Engineer: The target is the Stage 0 sporulation protein A homolog from Faecalibacterium, possibly just one domain of it.

Target sequence: MYRLIIADDEENIRNGMAHSLPWREWGYEVAALCASGQEVLDQMASCKPDVVLSDIRMPGMDGLELMQRLSRDYPQVKIVILSGYSDFKYLNMSIRSHVAEYLLKPTDIDDFEETFRRLKASMDHERLRRAQITESVLRHFHAWLSALLGGVATPEDTDRFLPMLTEAGIDLDNLQIAAFVLDGHGGDERSD

Starting nanobody, numbered sequentially along the chain: QVKLEESGGGLVQAGRSLRLSCAASEHTFSRYNIGWFRQAPGKERESVAVIFVKGDYISYADSVKGRFTISRDNAKKTLYLQMNSLKPEDTAVYYCAAARAPSLLFTSWGQGTQVTVSS

The two are predicted to dock like this:
């Protein structure tokens, strides 16, 4: 289940989207409902959403400002913007680089379904791709560690593999501890 | 995926008219939100006019309302922009663009055609 925040300043619309659409069937759980962009930002740490669905017009922090803040601070979060006919003029190139989707209101259930099923498929594919990269990196790390325990690995091998682990998102703190132990003649992770 | 080719750009005196055409690939034309965008030197690309698939709704930028008319011919797979009462401010590269409905993310673009309005 991907986690979804819905933001719209109109309570009836916000509640209608949350409760009248079969989000769970589409693979989403509605984690929070927000009336402004600031409320979305306040919820980010506790809700940890995968997707934010926001109207473009809201009082205070509107959907445009929210989009810019989320793109900067939470680049992994997918943003879907709802826009009315009168707001379509904000379809410039800078907006499209910050959003996963930009939908015209009124949006019916078939349009929501097509959009969010496609978005889920895209997120599923990225998770699988990341997992494959991580598995490959872990196999190379395991081979390197086995060589190190056998006394044949070099410091240059360590320098070569550490950037690859970082790129795959593997915990650098654990790797730094392992490297420190090796440099200090540590045997805690390698007992012969 | 739709291929788009613009034509009809050129140099024109202020107050005169120009008609742009955009030819689209044969299939799926009726499933796309399609429209005209423009980019003046040193400025961001902006929407000019869009025809939406739902309801055949048409929207115009405020700066061109009453002067420009967008239309399409689904049988010919062609989008048109009639630009009347042209002003020097209308000078830009004009792009035809398409977004597969219901999306408003325009991902298919033509090469652009230059329109220059002399005073």
């Amino acid at each position: 289940m991907y986690r979804l925040i819905i933001a719209d300043d109109e309570e009836n619309i916000r509640n209608g989207m949350a409760h009248s659409l079969p989000w769970r069937e589409w693979g989403y759980e509605v984690a929070a409902l927000c009336a402004s962009g600031q409320e979305v930002l306040d919820q980010m740490a506790s809700c940890k959403p995968d997707v934010v669905l926001s109207d473009i017009r809201m009082p205070g922090m509107d959907g445009l400002e929210l989009m810019q803040r989320l793109s900067r601070d939470y680049p992994q979060v997918k943003i879907v913007i709802l826009s009315g006919y009168s707001d379509f003029k904000y379809l410039n190139m800078s907006i499209r680089s910050h959003v996963a989707e930009y939908l015209l209101k009124p949006t019916d259930i078939d349009d929501f379904e097509e959009t969010f099923r496609r978005l889920k498929a895209s997120m599923d594919h990225e998770r699988l791709r990341r997992a494959q990269i991580t598995e490959s990196v872990l196999r190379h790390f395991h081979a390197w560690l086995s060589a190190l325990l056998g006394g044949v690995a070099t410091p240059e091998d360590t320098d070569r593999f550490l950037p690859m682990l970082t790129e795959a998102g593997i915990d650098l703190d654990n790797l730094q501890i392992a490297a420190f132990v090796l440099d200090g003649h540590g045997g805690d992770e390698r007992s012969d | 995926q739709v291929k788009l080719e613009e034509s009809g750009g050129g140099l024109v005196q202020a107050g005169r008219s120009l008609r742009l055409s955009c030819a689209a690939s044969e299939h799926t034309f009726s499933r796309y939100n399609i429209g005209w965008f423009r980019q003046a030197p040193g400025k961001e690309r902006e929407s000019v006019a869009v025809i939406f698939v739902k309801g055949d709704y048409i929207s115009y930028a405020d700066s061109v309302k009453g002067r420009f008319t967008i239309s399409r011919d689904n049988a010919k797979k062609t989008l048109y922009l009639q630009m009347n009462s042209l002003k020097p401010e209308d000078t830009a590269v004009y792009y035809c663009a398409a977004a597969r409905a219901p999306s408003l993310l325009f991902t298919s673009w033509g090469q652009g055609t230059q329109v220059t309005v002399s005073s």

Analyst: Every structure and binding outcome here is predicted by computation, and none is measured.

Engineer: What happens with S103K/L104Y, in the binder's CDR3 loop?

Analyst: Predicted affinity is lower. Two large side chains arrive together, one charged and one aromatic, but neither the starting design nor this variant has a reliable placement on the target. There are no trustworthy contacts to explain the drop.

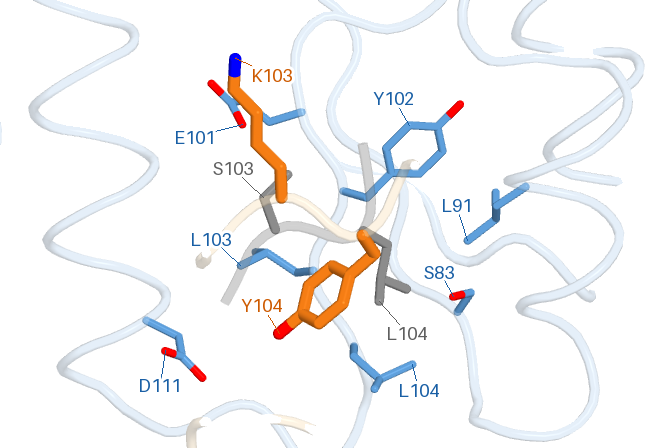
S103K/L104Y near target Leu91, Glu101, Tyr102 and Leu104, with old side chains in gray, new ones in orange and target residues in blue. Here and below, any dashes link polar atoms that lie close in one sampled model; the discussion ignores those that don't recur across predictions.

Engineer: And P102S/S103A, in the same loop?

Analyst: The calculation disfavors it. The binder loses a proline that restrains the backbone and the hydroxyl next door. Either could matter, but the binding mode is still uncertain, so the cause stays open.

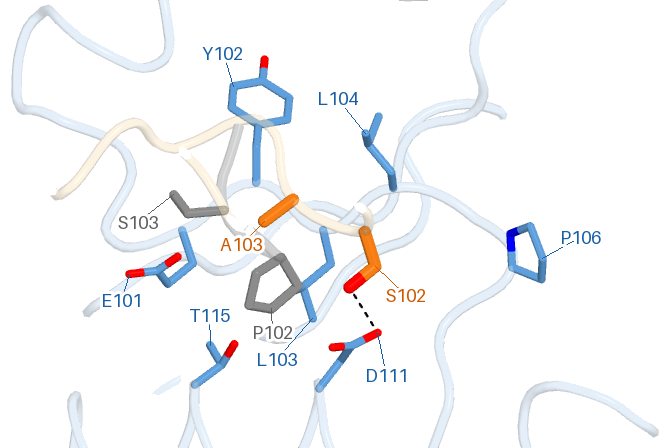
P102S/S103A, with target Glu101, Tyr102, Asp111 and Thr115.

Engineer: What about K54Y/S59P, in CDR2?

Analyst: That also has lower predicted affinity than the starting design. It trades a positive charge for an aromatic ring and puts in a proline, which cannot donate a backbone hydrogen bond. No dependable pose emerges to show whether either is responsible.

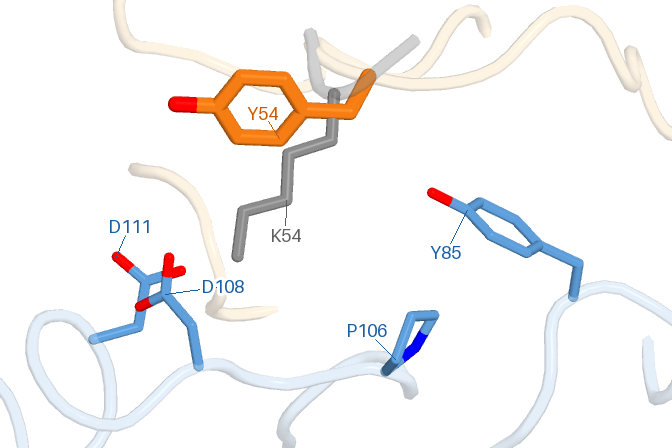
The K54Y substitution, with target Tyr85, Pro106, Asp108 and Asp111.

Engineer: Back in CDR3, how does L104M fare alone?

Analyst: Predicted affinity is essentially unchanged. Methionine is a more flexible hydrophobic side chain of similar size to leucine, and the complex remains poorly defined. The starting design is still the parent sequence.

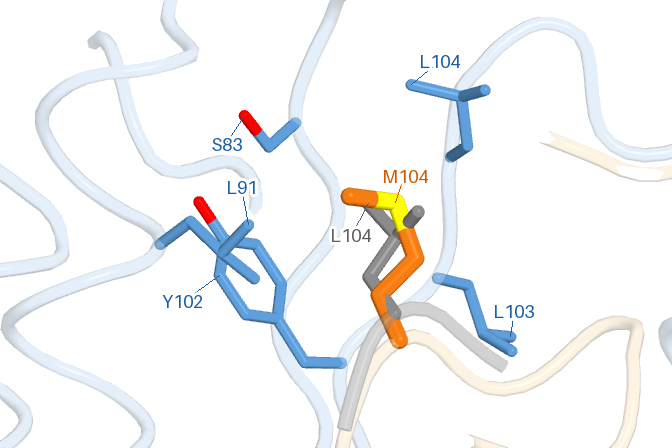
L104M, with target Leu91, Tyr102 and Leu104.

Engineer: What does A101F/S103D do to that loop?

Analyst: It is disfavored by the calculation. A bulky ring and a negative charge replace two small side chains, and again the model cannot settle where the nanobody sits. I can't tie the result to any contact.

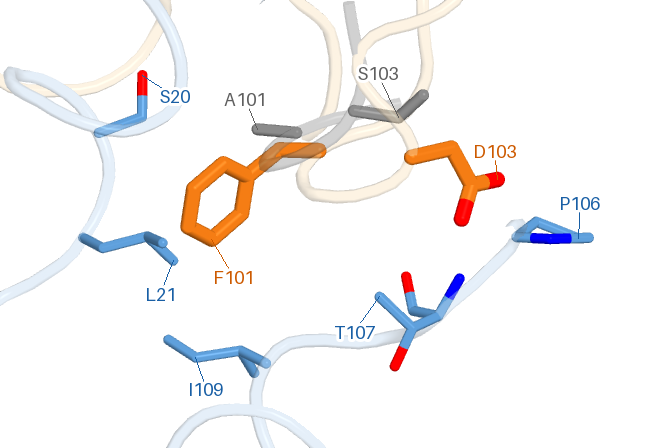
A101F/S103D, with the old binder laid onto the new pose near target Ser20, Leu21, Pro106 and Ile109.

Engineer: How about S59L/L104F, one substitution in CDR2 and one in CDR3?

Analyst: Predicted affinity is higher, and this becomes the parent sequence. A well-defined pose now appears. The binder's Leu59 lies against target Tyr85 and Phe88. Its Phe104 rests on target Leu91 and Leu104, while its backbone hydrogen-bonds to the backbone of target Tyr102, in a strand.

I infer that the two hydrophobic side chains anchor their loops on a largely nonpolar surface. They arrive together, so this variant cannot divide the credit.

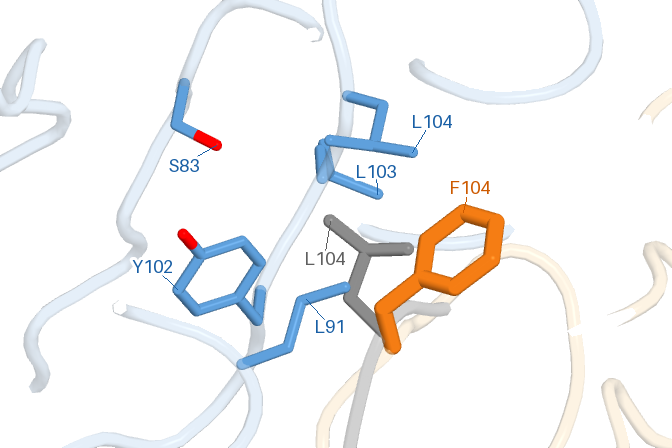
The L104F substitution, with target Leu91, Tyr102 and Leu104.

Engineer: From that parent sequence, what comes of L59S/S103T?

Analyst: The calculation strongly disfavors it, and the pose becomes unreliable. In the parent sequence, binder Leu59 covers target Tyr85 and Phe88, and binder Ser103 hydrogen-bonds to target Glu101 and the backbone of Tyr102. Serine at 59 offers little nonpolar surface, while threonine's extra methyl could crowd the polar contacts at 103. Either or both may be responsible.

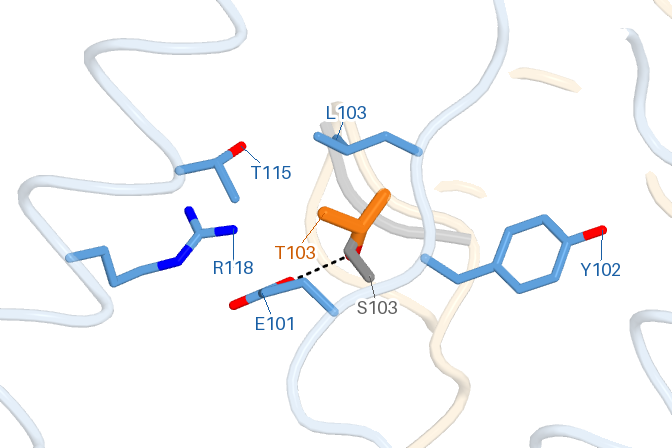
The S103T substitution, with target Glu101, Tyr102 and Arg118.

Engineer: And I58M/F104V, again spanning CDR2 and CDR3?

Analyst: Predicted affinity falls, and this variant also lacks a dependable pose. Binder Ile58 has no consistent contact in the parent sequence, whereas Phe104 reaches target Leu91 and Leu104. Valine may be too short to cover that patch, although an effect of Met58 on its own loop cannot be excluded.

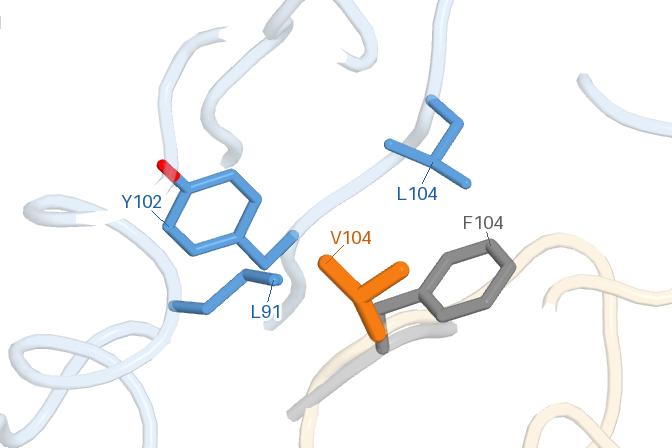
The F104V substitution, with target Leu91, Tyr102 and Leu104.

Engineer: What is the outcome for Y57L/A101E, in those same two loops?

Analyst: It comes out disfavored. Binder Leu57 lies against target Tyr85, as the tyrosine does. Binder Ala101, however, hydrogen-bonds through its backbone to target Arg118, and Glu101 in its place only grazes target Glu114. Binder Arg100 also leaves Arg118, and Ser103 loses its bond to the target's Tyr102 backbone.

The framework gains contacts, Phe37 with target Ile95 and a salt bridge from Glu44 to target Arg96. They apparently don't compensate. An acid beside target Glu114 may unsettle CDR3, but that substitution isn't isolated.

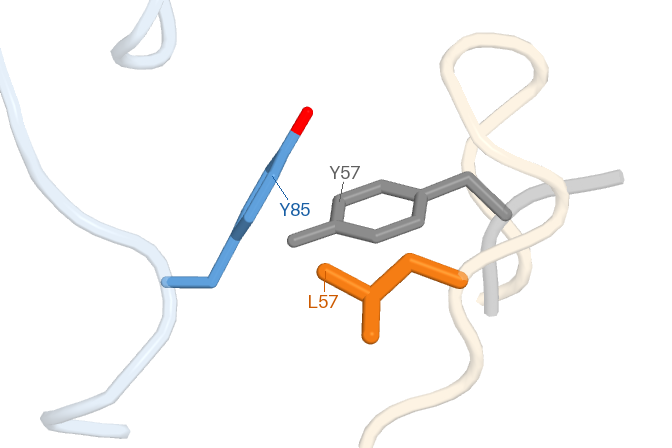
The Y57L substitution, with target Tyr85.

Engineer: What about Y57N on its own?

Analyst: The calculation favors it, so Asn57 joins Leu59 and Phe104 in the parent sequence. The small polar side chain makes only glancing contact with target Tyr85, where the tyrosine sat against it. Over in CDR3, binder Leu105 gains contact with target Ala100. The ring at 57 is evidently dispensable, but the contacts don't clearly explain the improvement.

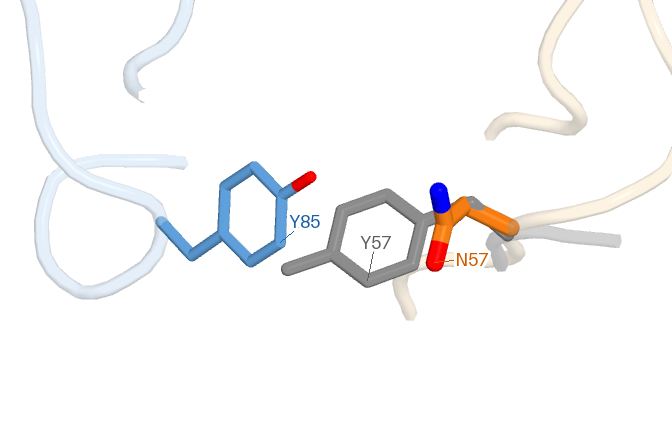
Y57N, with target Tyr85.

Engineer: How does L59G, in CDR2, compare with that?

Analyst: Predicted affinity is much lower. Glycine removes the side chain that lies on target Tyr85 and Phe88, and the model no longer places the binder with confidence. As a single substitution, it shows that position 59 matters, probably through nonpolar packing, though glycine may also loosen the backbone.

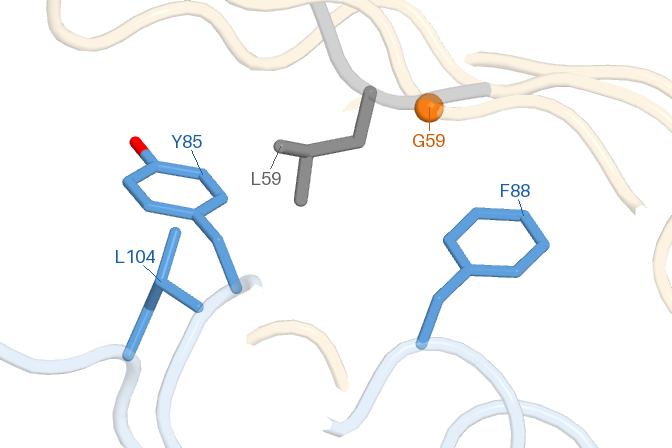
L59G, with target Tyr85, Phe88 and Leu104.

Engineer: And L59W/L105S, in CDR2 and CDR3?

Analyst: This variant is favored by the calculation, and both substitutions enter the parent sequence. Binder Trp59 keeps the leucine's contacts with target Tyr85 and Phe88 and extends to Lys89. The binder's backbone at 58 and 59 now hydrogen-bonds to Tyr85. Binder Phe52 and Phe104 also gain contact with Phe88, while Ser47 stops packing against it.

At 105, leucine's packing on target Val99 and Ala100 gives way to serine hydrogen bonds with their backbone, plus contact with target Glu101. A broad ring plausibly suits the aromatic patch, and a small hydroxyl the exposed backbone, but their contributions aren't separated here.

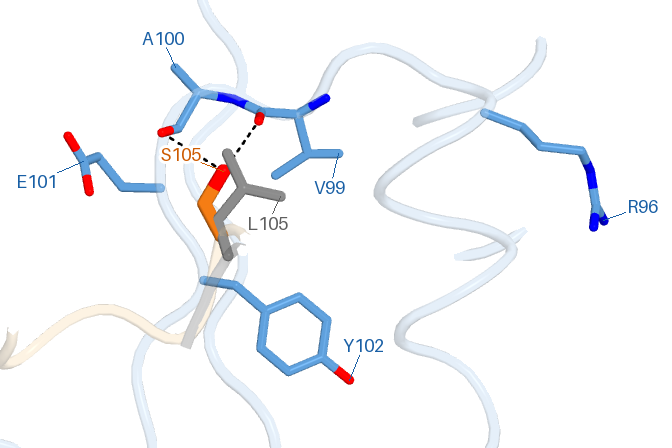
The L105S substitution, with target Val99, Ala100 and Glu101.

Engineer: What does F52Y/A101N do, in the same pair of loops?

Analyst: Predicted affinity drops sharply, and no reliable pose survives. In the parent sequence, binder Phe52 nestles among target Tyr85, Phe88 and Leu104, and the Ala101 backbone bonds to target Arg118. A hydroxyl may fit poorly in that hydrophobic cluster, and asparagine may disturb CDR3. This variant cannot distinguish the two.

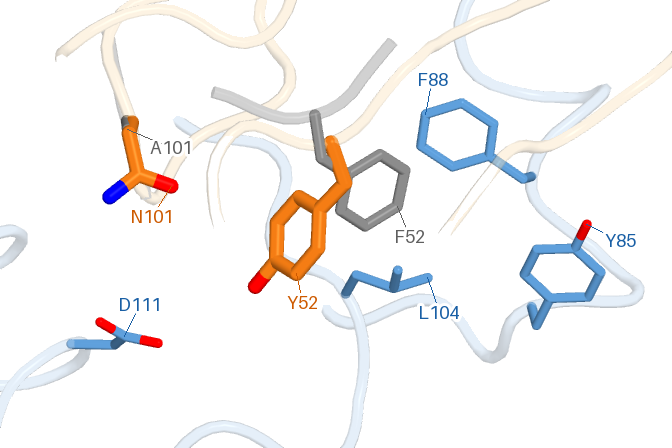
F52Y/A101N, with target Tyr85, Phe88, Leu104 and Asp111.

Engineer: What happens with W59G alone?

Analyst: The calculation disfavors it by a wide margin. Binder Gly59 retains the backbone hydrogen bond to target Tyr85, but the packing on Tyr85, Phe88 and Lys89 is gone. Binder Phe52 loses Phe88 too, and Arg100 loses its backbone bond to target Arg118.

In the framework, Ser47 gains packing on Phe88 and takes over from Arg45 in hydrogen bonding to target Asn92. I infer that these polar contacts cannot replace a large hydrophobic side chain at 59.

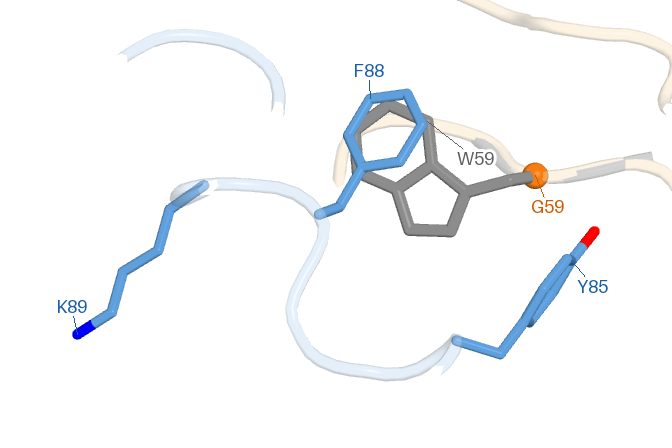
W59G, with target Tyr85, Phe88 and Lys89.

Engineer: How about F52Y/S105L, in CDR2 and CDR3?

Analyst: Its predicted affinity is lower than the parent sequence's. Binder Tyr52 keeps target Leu104 but loses Tyr85 and Phe88. Leu105 touches target Ile95 and Ala100, but cannot make serine's hydrogen bonds to the Val99 and Ala100 backbone.

Binder Pro102 picks up target Leu103, while Phe37 loses target Ile95, Phe104 loses its packing on target Tyr102, and Arg45 loses its bond to target Asn92. Both substituted positions give up contacts, so either could contribute.

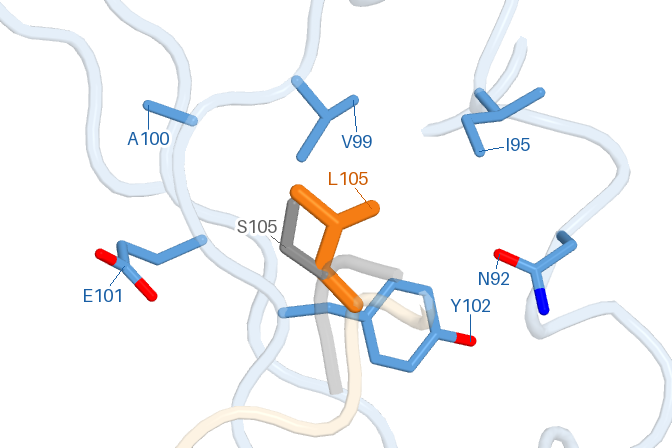
The S105L substitution, with target Ile95, Val99, Ala100 and Glu101.

Engineer: And F52Y/W59G, both in CDR2?

Analyst: The pair is disfavored by the calculation. Binder Tyr52 again holds only target Leu104, and Gly59 merely brushes target Phe88, so the aromatic packing at these positions is largely lost. Binder Ser47 replaces Arg45 at target Asn92, and Pro102 gains target Leu103. The predicted decline is smaller than for W59G alone, which the contacts don't readily explain.

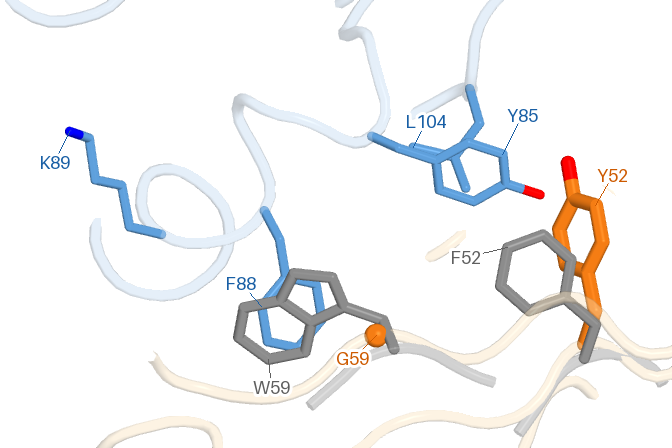
F52Y/W59G, with target Tyr85, Phe88, Lys89 and Leu104.

Engineer: What is the result for F104Y/F106Y, in CDR3?

Analyst: Predicted affinity is far lower. Yet binder Tyr104 keeps the phenylalanine's contacts with target Phe88, Tyr102 and Leu104, including the backbone hydrogen bond, and Tyr106 still rests on target Leu91. Elsewhere, the hydrogen bonding to target Asn92 passes from binder Arg45 to Ser47.

These contacts don't account for so large a loss. One possibility is the cost of burying hydroxyls on a nonpolar surface without hydrogen-bonding partners.

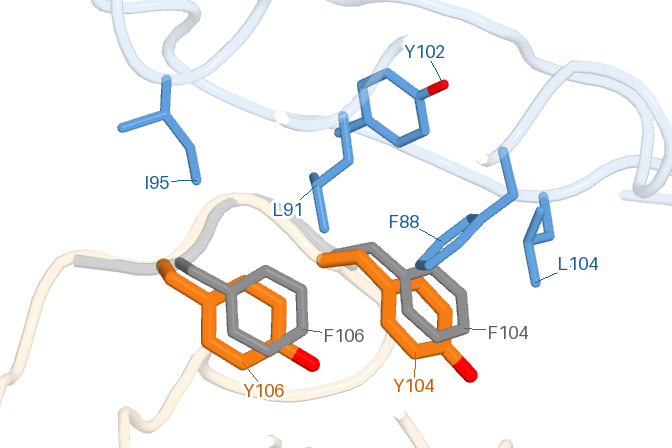
F104Y/F106Y, with target Phe88, Leu91, Tyr102 and Leu104.

Engineer: Which design is best overall?

Analyst: The one carrying Y57N/S59W/L104F/L105S. Its predicted affinity is far higher than the starting design's, though the modelled interface is only moderately confident.

Its sequence is: QVKLEESGGGLVQAGRSLRLSCAASEHTFSRYNIGWFRQAPGKERESVAVIFVKGDNIWYADSVKGRFTISRDNAKKTLYLQMNSLKPEDTAVYYCAAARAPSFSFTSWGQGTQVTVSS

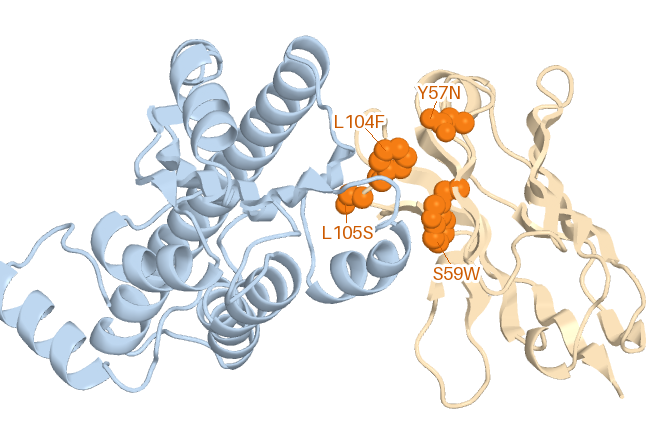
The whole final complex, with the target in pale blue, the binder in pale orange and side chains that differ from the start as orange spheres.

Engineer: So what does this target want from a binder?

Analyst: The predictions favor hydrophobic coverage of target Tyr85, Phe88, Leu91 and Leu104. That means a large nonpolar side chain at binder position 59, tryptophan in the best design, with phenylalanines at 52, 104 and 106. Position 57 needs no ring, and asparagine is preferred there to tyrosine.

Alongside that patch, they favor small polar side chains. Binder Ser103 and Ser105 hydrogen-bond to the target's stretch from Val99 to Tyr102, while the backbone of binder Arg100 and Ala101 engages target Arg118. The framework contributes too, with Phe37 and Trp109 on target Ile95, Glu44 paired with target Arg96, and Arg45 bonded to target Asn92.

The clearest thing to avoid is stripping the side chain from position 59. The predictions also lean against tyrosine in place of the interface phenylalanines, valine at 104, larger residues at 101 and replacing Ser103, though that evidence comes only from paired substitutions.